# Mutating a minibinder against a Sel1 repeat family protein

Target, a Sel1 repeat family protein: MHARHVPVYLVLLGVLNTVYAGFDEGFSAFQRGDFTAALREWRPLAEQGNAAAQSNLGMMYVQGKGVPQDFKEAIKWYRLAAEQGAALARSNLGVLYANGYGVPQNHVVAYALFSLAAASAPDSIALEERDRITASMTPQEIEAAQKLTQDMSGNPIKAIDAYLH

Starting binder: MRRRDDDDDDDDDDDNDELILRIMQLFFAQQNFQYLKLALARSSSGDEDADELEEKVEEIDEELEELERELRKAIRKLREA

Folding the sequences together gives this model.
Amino acid sequence: MHARHVPVYLVLLGVLNTVYAGFDEGFSAFQRGDFTAALREWRPLAEQGNAAAQSNLGMMYVQGKGVPQDFKEAIKWYRLAAEQGAALARSNLGVLYANGYGVPQNHVVAYALFSLAAASAPDSIALEERDRITASMTPQEIEAAQKLTQDMSGNPIKAIDAYLH
Amino acid sequence: MRRRDDDDDDDDDDDNDELILRIMQLFFAQQNFQYLKLALARSSSGDEDADELEEKVEEIDEELEELERELRKAIRKLREA
Repeated sequence: MHARHVPVYLVLLGVLNTVYAGFDEGFSAFQRGDFTAALREWRPLAEQGNAAAQSNLGMMYVQGKGVPQDFKEAIKWYRLAAEQGAALARSNLGVLYANGYGVPQNHVVAYALFSLAAASAPDSIALEERDRITASMTPQEIEAAQKLTQDMSGNPIKAIDAYLH
Repeated sequence: MRRRDDDDDDDDDDDNDELILRIMQLFFAQQNFQYLKLALARSSSGDEDADELEEKVEEIDEELEELERELRKAIRKLREA
């Protein structure tokens, strides 16, 4: 009999599995380091359009956990989730653009993505990161980013692609 | 293109990659812990004691706060390096 301390988040994940089968099992596996099991749960959900699973799958590609690290693959999953309004995906896509990981660095796109993510979570880390990159942006870049944010009210990924073309 | 620029920049590239990962981990934590709270509220089915549910939500919030503190500390340290 193992007298092991089970972290609170693992106990709570066990309680939640019956309502969110598959997704919550993926997160439980991820937290204990079983990345093969996390992929097994999240990838089918992501392929079926589950935005939270798409965001988490993107994060697995960023970290190279269960798959080789691949920022271009991560961006593909984040773009799908960001179109559906996933704040995590919008925020992390913003981080990738701000730093040029898998895409050319672009503070205008990053600013707009952080702004959009923060609209659903106003006290969020996204506002901190937007403010941080703002210090290195010109007034023209800030104006362009604010305009892009307005254009993103429909399909944000389509607006980004139009801006970059 | 993870090339070394010169001999005193190698650690900066590794630190920048770690910094970016830690920032992305903050977003990841916020999403998944908020999702856990929502799932817990939906799974309570009305049979669970309201005090017990509130205690579980508080435990989730405390765990998230601790993880955020750890990640923010790591981020601050990497930015000061």

All structures and effects described here come from computer prediction, and none has been measured in an experiment.

1. What does F27->Y do? In the starting design, our first template, F27 of the binder's first helix rests against target L88, S91, N92 and I125. Result: The mutation is predicted to be beneficial, and the mutant becomes the template. Tyrosine keeps those neighbors, reaches target D123 and hydrogen bonds to the backbone of target A126. Its hydroxyl probably adds a polar anchor without sacrificing the ring's packing.

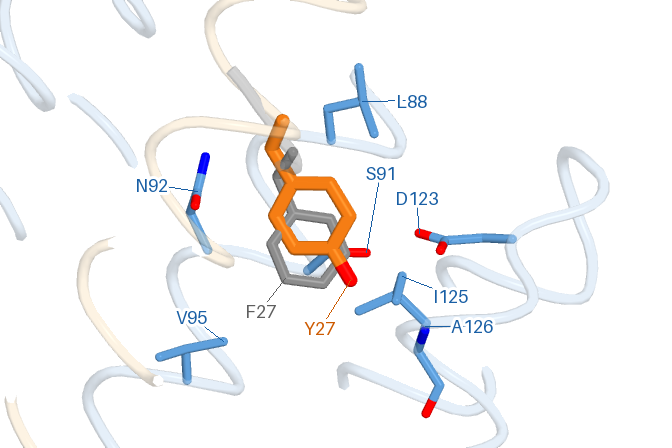
F27->Y among target L88, S91, N92, D123, I125 and A126, with the old side chain gray, the new one orange and target residues blue. In every panel, a dashed line is a polar contact in that particular model; only those that persist from model to model count as bonds in the text.

2. How does F33->W fare? Binder F33, in the first helix, has no consistent contact with the target. Result: This mutant is expected to be a weaker binder and is dropped. Tryptophan reaches target F27, but the binder shifts, and its Y27 and E68 lose hydrogen bonds to target A126 and S124. The larger ring may disturb the fit.

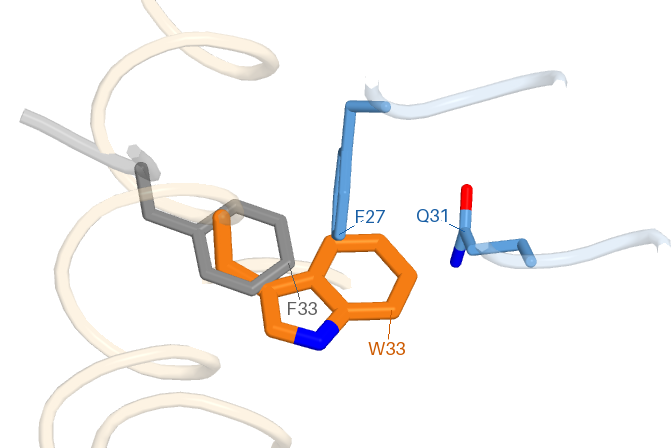
F33->W beside target F27 and Q31.

3. What happens with Q25->G? Binder Q25 lies against target M59. Result: The mutant is predicted to bind worse, so the template stays. Glycine only grazes target M59 and Q63, and the binder moves. Losing the side chain probably costs packing, and glycine also tends to destabilize helices.

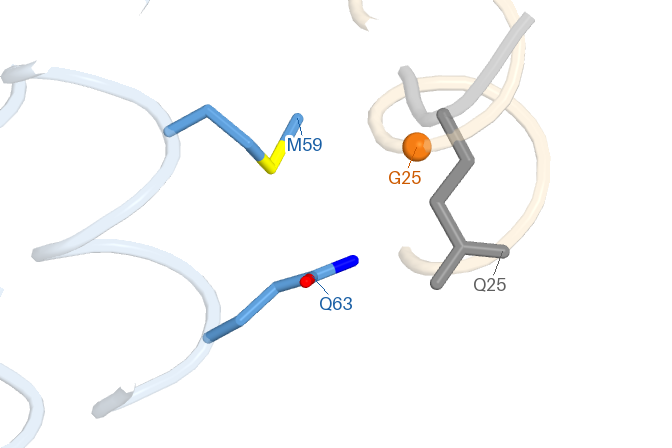
Q25->G near target M59 and Q63.

4. What about I20->V together with I60->T? Binder I20 touches target N99 and Y101, while I60, in the second helix, makes no lasting target contact. Result: The pair is predicted to be strongly deleterious and is discarded. No reliable binding arrangement emerges. Both mutations remove hydrophobic bulk, but this mutant cannot separate their effects.

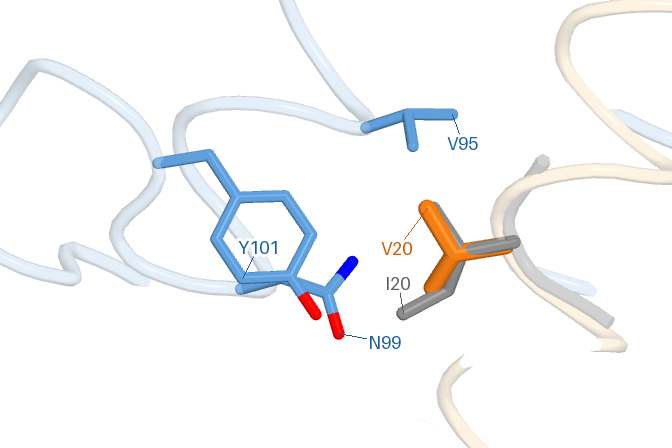
I20->V with target V95, N99 and Y101.

5. What is the effect of F28->H? Binder F28 sits among target F27, F30, W42, N56 and M59. Result: A much weaker binder is expected, with no dependable placement on the target, and the template is unchanged. The smaller, more polar histidine is probably a poor match for this largely aromatic pocket.

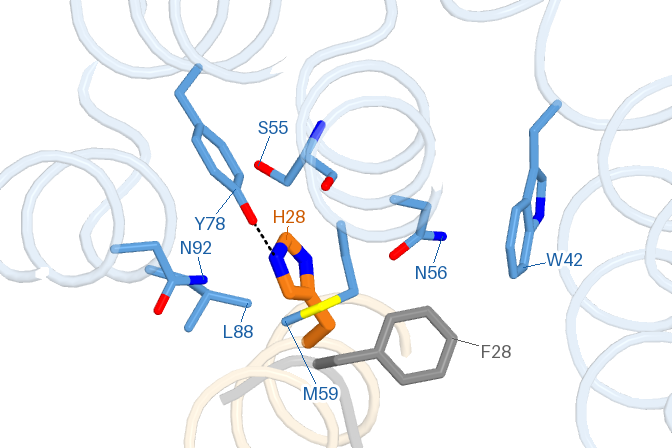
F28->H surrounded by target W42, N56, M59 and their neighbors.

6. How do F28->Y and L36->F perform together? Binder F28 occupies the pocket just described, and L36, further along the helix, has no stable target contact. Result: The combination is expected to hurt badly and is not kept. The modelled complex becomes uncertain. The pocket may not accommodate a hydroxyl, consistent with its apparent dislike of histidine, but L36->F could also be responsible.

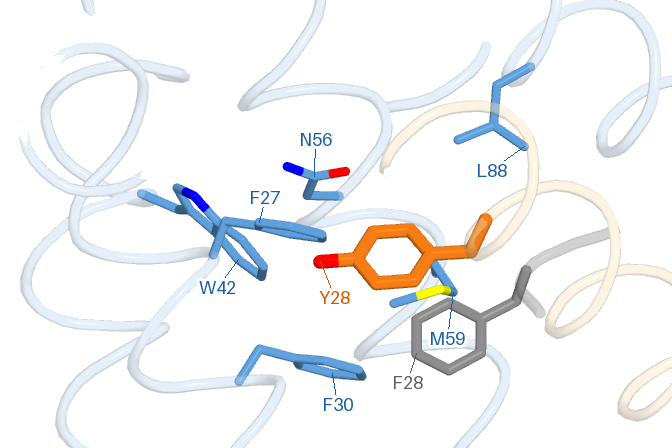
F28->Y with target F27, F30, W42, N56 and M59.

7. What does R42->I change? Binder R42, in the first helix, only brushes target Y20. Result: The mutant is predicted to bind far worse and is set aside. It finds no convincing position on the target. So slight an original contact does not explain the loss, though isoleucine does remove a charge and is less favorable in helices.

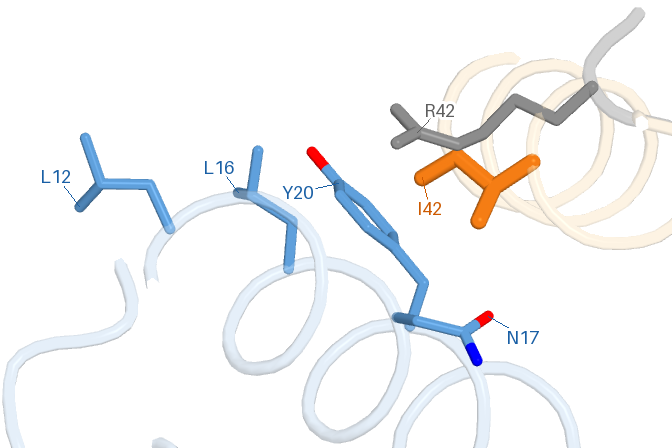
R42->I near target L16, N17 and Y20.

8. What follows from I23->L? Binder I23 leans on target I125. Result: The swap is predicted to be highly deleterious, and the template stands. Where the binder sits is no longer clear. Since the two side chains match in size and are both hydrophobic, the position of the branch may matter here.

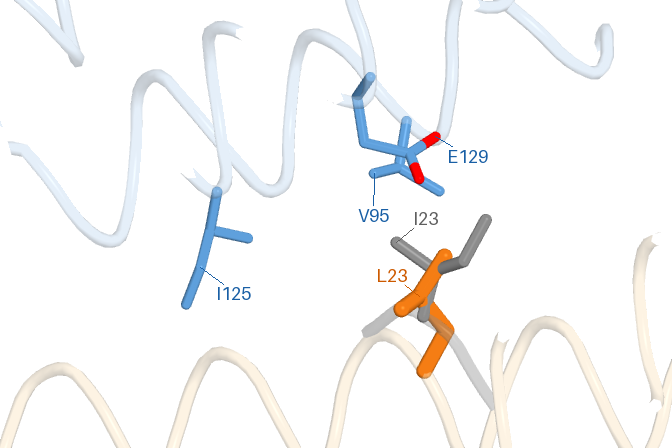
I23->L beside target V95, I125 and E129.

9. How does Q30->L turn out? Binder Q30 makes only glancing contact with target L88. Result: A stronger binder is expected, and this mutant is the new template. Leucine lightly touches target L88 and I125, and the binder shifts, bringing its Q31 against target L88 and its L71 against target I125. A nonpolar residue plausibly suits this hydrophobic patch. Binder Y27 loses its bond to target A126, which therefore seems dispensable. Similar rearrangements occurred in mutants 2 and 3, so the shift alone does not explain the gain.

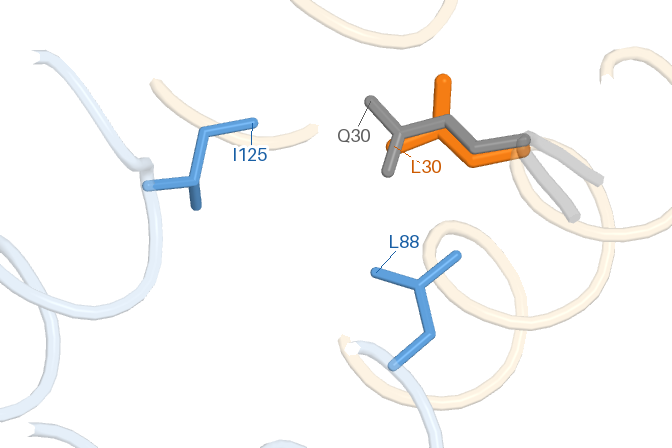
Q30->L next to target L88 and I125.

10. What comes of R79->H? Binder R79, late in the second helix, lies against target R132. Result: The mutation is predicted to be neutral and is not adopted. Histidine keeps the contact, suggesting that it does not depend on arginine's length or charge.

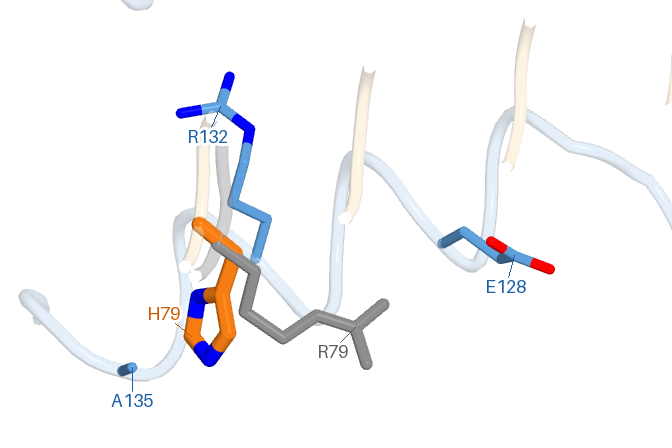
R79->H with target E128, R132 and A135.

11. What do L71->A and L78->Y do as a pair? In the binder's second helix, L71 meets target I125 and L78 meets target R132. Result: This mutant is expected to be a far weaker binder and is rejected. No trustworthy complex is obtained. Alanine could leave a gap or tyrosine could crowd its surroundings, but neither is tested alone.

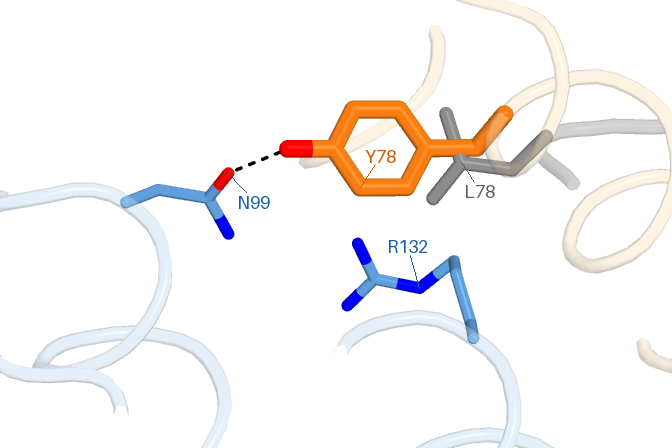
L78->Y near target N99 and R132.

12. What happens when A29->Y accompanies Q31->L? Binder A29 has no regular target partner. Binder Q31 touches target A52 and L88, and hydrogen bonds to target S55, N56 and the A52 backbone. Result: The pair is expected to help, and both mutations enter the template. Y29 reaches target F27, while L31 stays against target A52 and L88 without the hydrogen bonds. Binder L21 also gains a backbone hydrogen bond to target Q63. Added nonpolar packing may outweigh the lost bonds, though the credit cannot be divided.

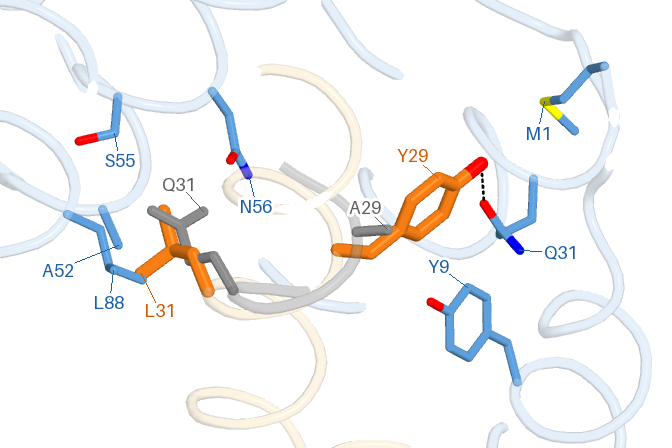
Q31->L and A29->Y with target residues including Q31, A52, S55, N56 and L88.

13. How does L36->H with R79->H compare? Binder L36 skims target D24, and binder R79 still touches target R132. Result: Binding is predicted to be about the same, and neither mutation is retained. H36 contacts and hydrogen bonds to target D24, while H79 remains against target R132. The new bond may merely replace bonds to water.

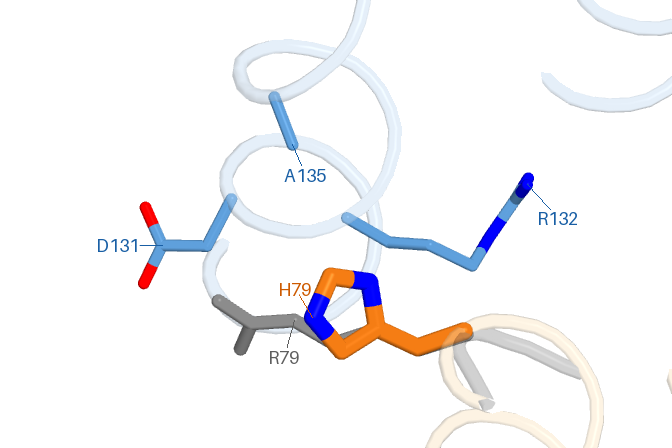
R79->H beside target D131, R132 and A135.

14. What is the outcome of I20->V with L31->N? Binder I20 contacts target N99 and Y101, and binder L31 contacts target A52 and L88. Result: Together they are predicted to be neutral, leaving the template in place. Valine keeps both partners. Asparagine gives up target L88 but hydrogen bonds to target N56 and the A52 backbone, so polar bonding may substitute for packing here. The apparent tolerance of valine points to I60->T as the problem in mutant 4, although the template has since changed.

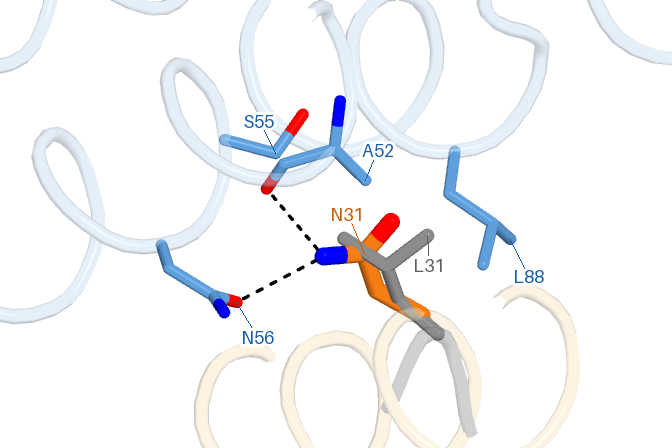
L31->N among target A52, S55, N56 and L88.

15. What does the charge reversal E63->K do? Binder E63, in the second helix, has no persistent contact with the template's target. Result: No real change in binding is expected, and the mutation is left out. Lysine finds no steady partner either, which probably explains the indifference.

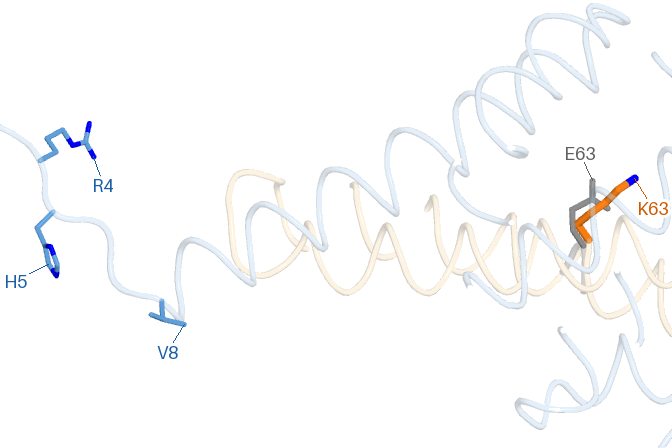
E63->K with target R4, H5 and V8.

16. How do M24->T and Y27->Q fare? Binder M24 nestles among target V62, Y78, N92, V95 and L96. Binder Y27 touches target L88, S91, N92 and I125, and now hydrogen bonds to target E129. Result: The mutant is predicted to bind worse and is not carried forward. Threonine keeps only V62 of its old target partners and bonds to target Q63. Glutamine bonds to target S91, N92 and E129 but loses I125. The extra hydrogen bonds apparently cannot repay the lost packing, though each mutation's share is unknown.

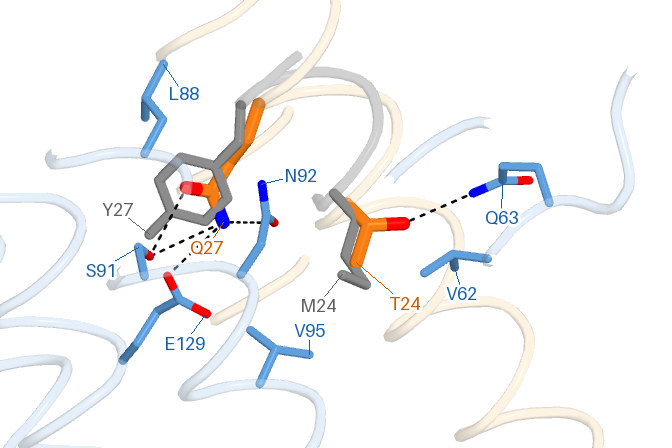
Y27->Q and M24->T with target V62, Q63, S91, N92, V95 and E129.

17. What is the effect of D6->N? Binder D6 lies in an acidic loop near the N-terminus, without steady target contact. Result: The mutation is predicted to be neutral, and the template is kept. Asparagine does not engage the target either, so this charge probably matters little.

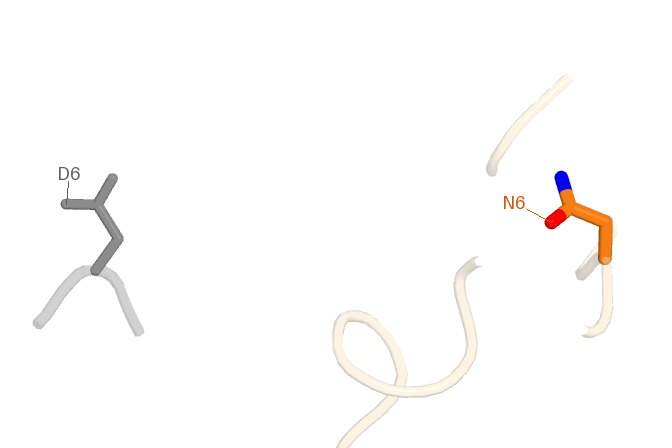
D6->N, with the old binder overlaid on the new pose and no target residue close enough to draw.

The best design is mutant 12, which carries F27->Y, A29->Y, Q30->L and Q31->L and is predicted to bind far better than the starting binder.

Final binder: MRRRDDDDDDDDDDDNDELILRIMQLYFYLLNFQYLKLALARSSSGDEDADELEEKVEEIDEELEELERELRKAIRKLREA

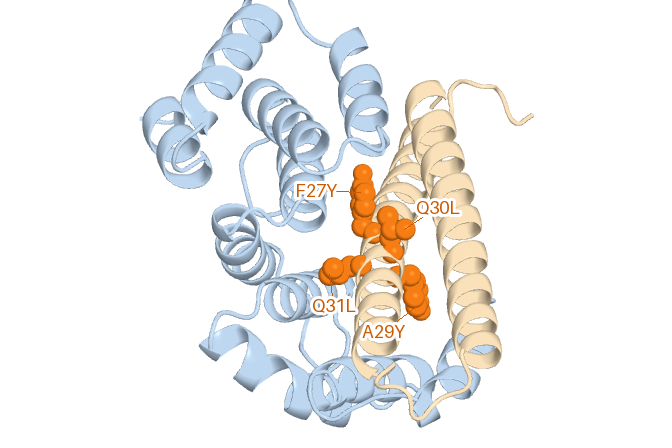
The final complex, with the target pale blue, the binder pale orange and side chains that differ from the start as orange spheres.

What does this target want? The predictions favor a binder whose first helix presents well-fitted nonpolar and aromatic side chains. That means phenylalanine at binder position 28 for the pocket around target F30, W42 and M59, tyrosine at 27 against target L88 and I125, and probably methionine at 24 against target V62, V95 and L96. They also favor isoleucine at binder position 23 and leucine at 30. Tyrosine at 29 works alongside leucine or asparagine at 31, and position 20 appears to accept isoleucine or valine.

The binder's second helix adds L71 against target I125, L78 against target R132, and salt bridges from R72 and R76 to target E128, although the bridges are untested. Binder positions 6, 63 and 79 tolerate the substitutions tried.

The predictions argue against histidine at binder position 28, leucine at 23, glycine at 25, tryptophan at 33 and isoleucine at 42. They also discourage trading the large side chains at 24 and 27 for smaller polar ones, even when this adds hydrogen bonds.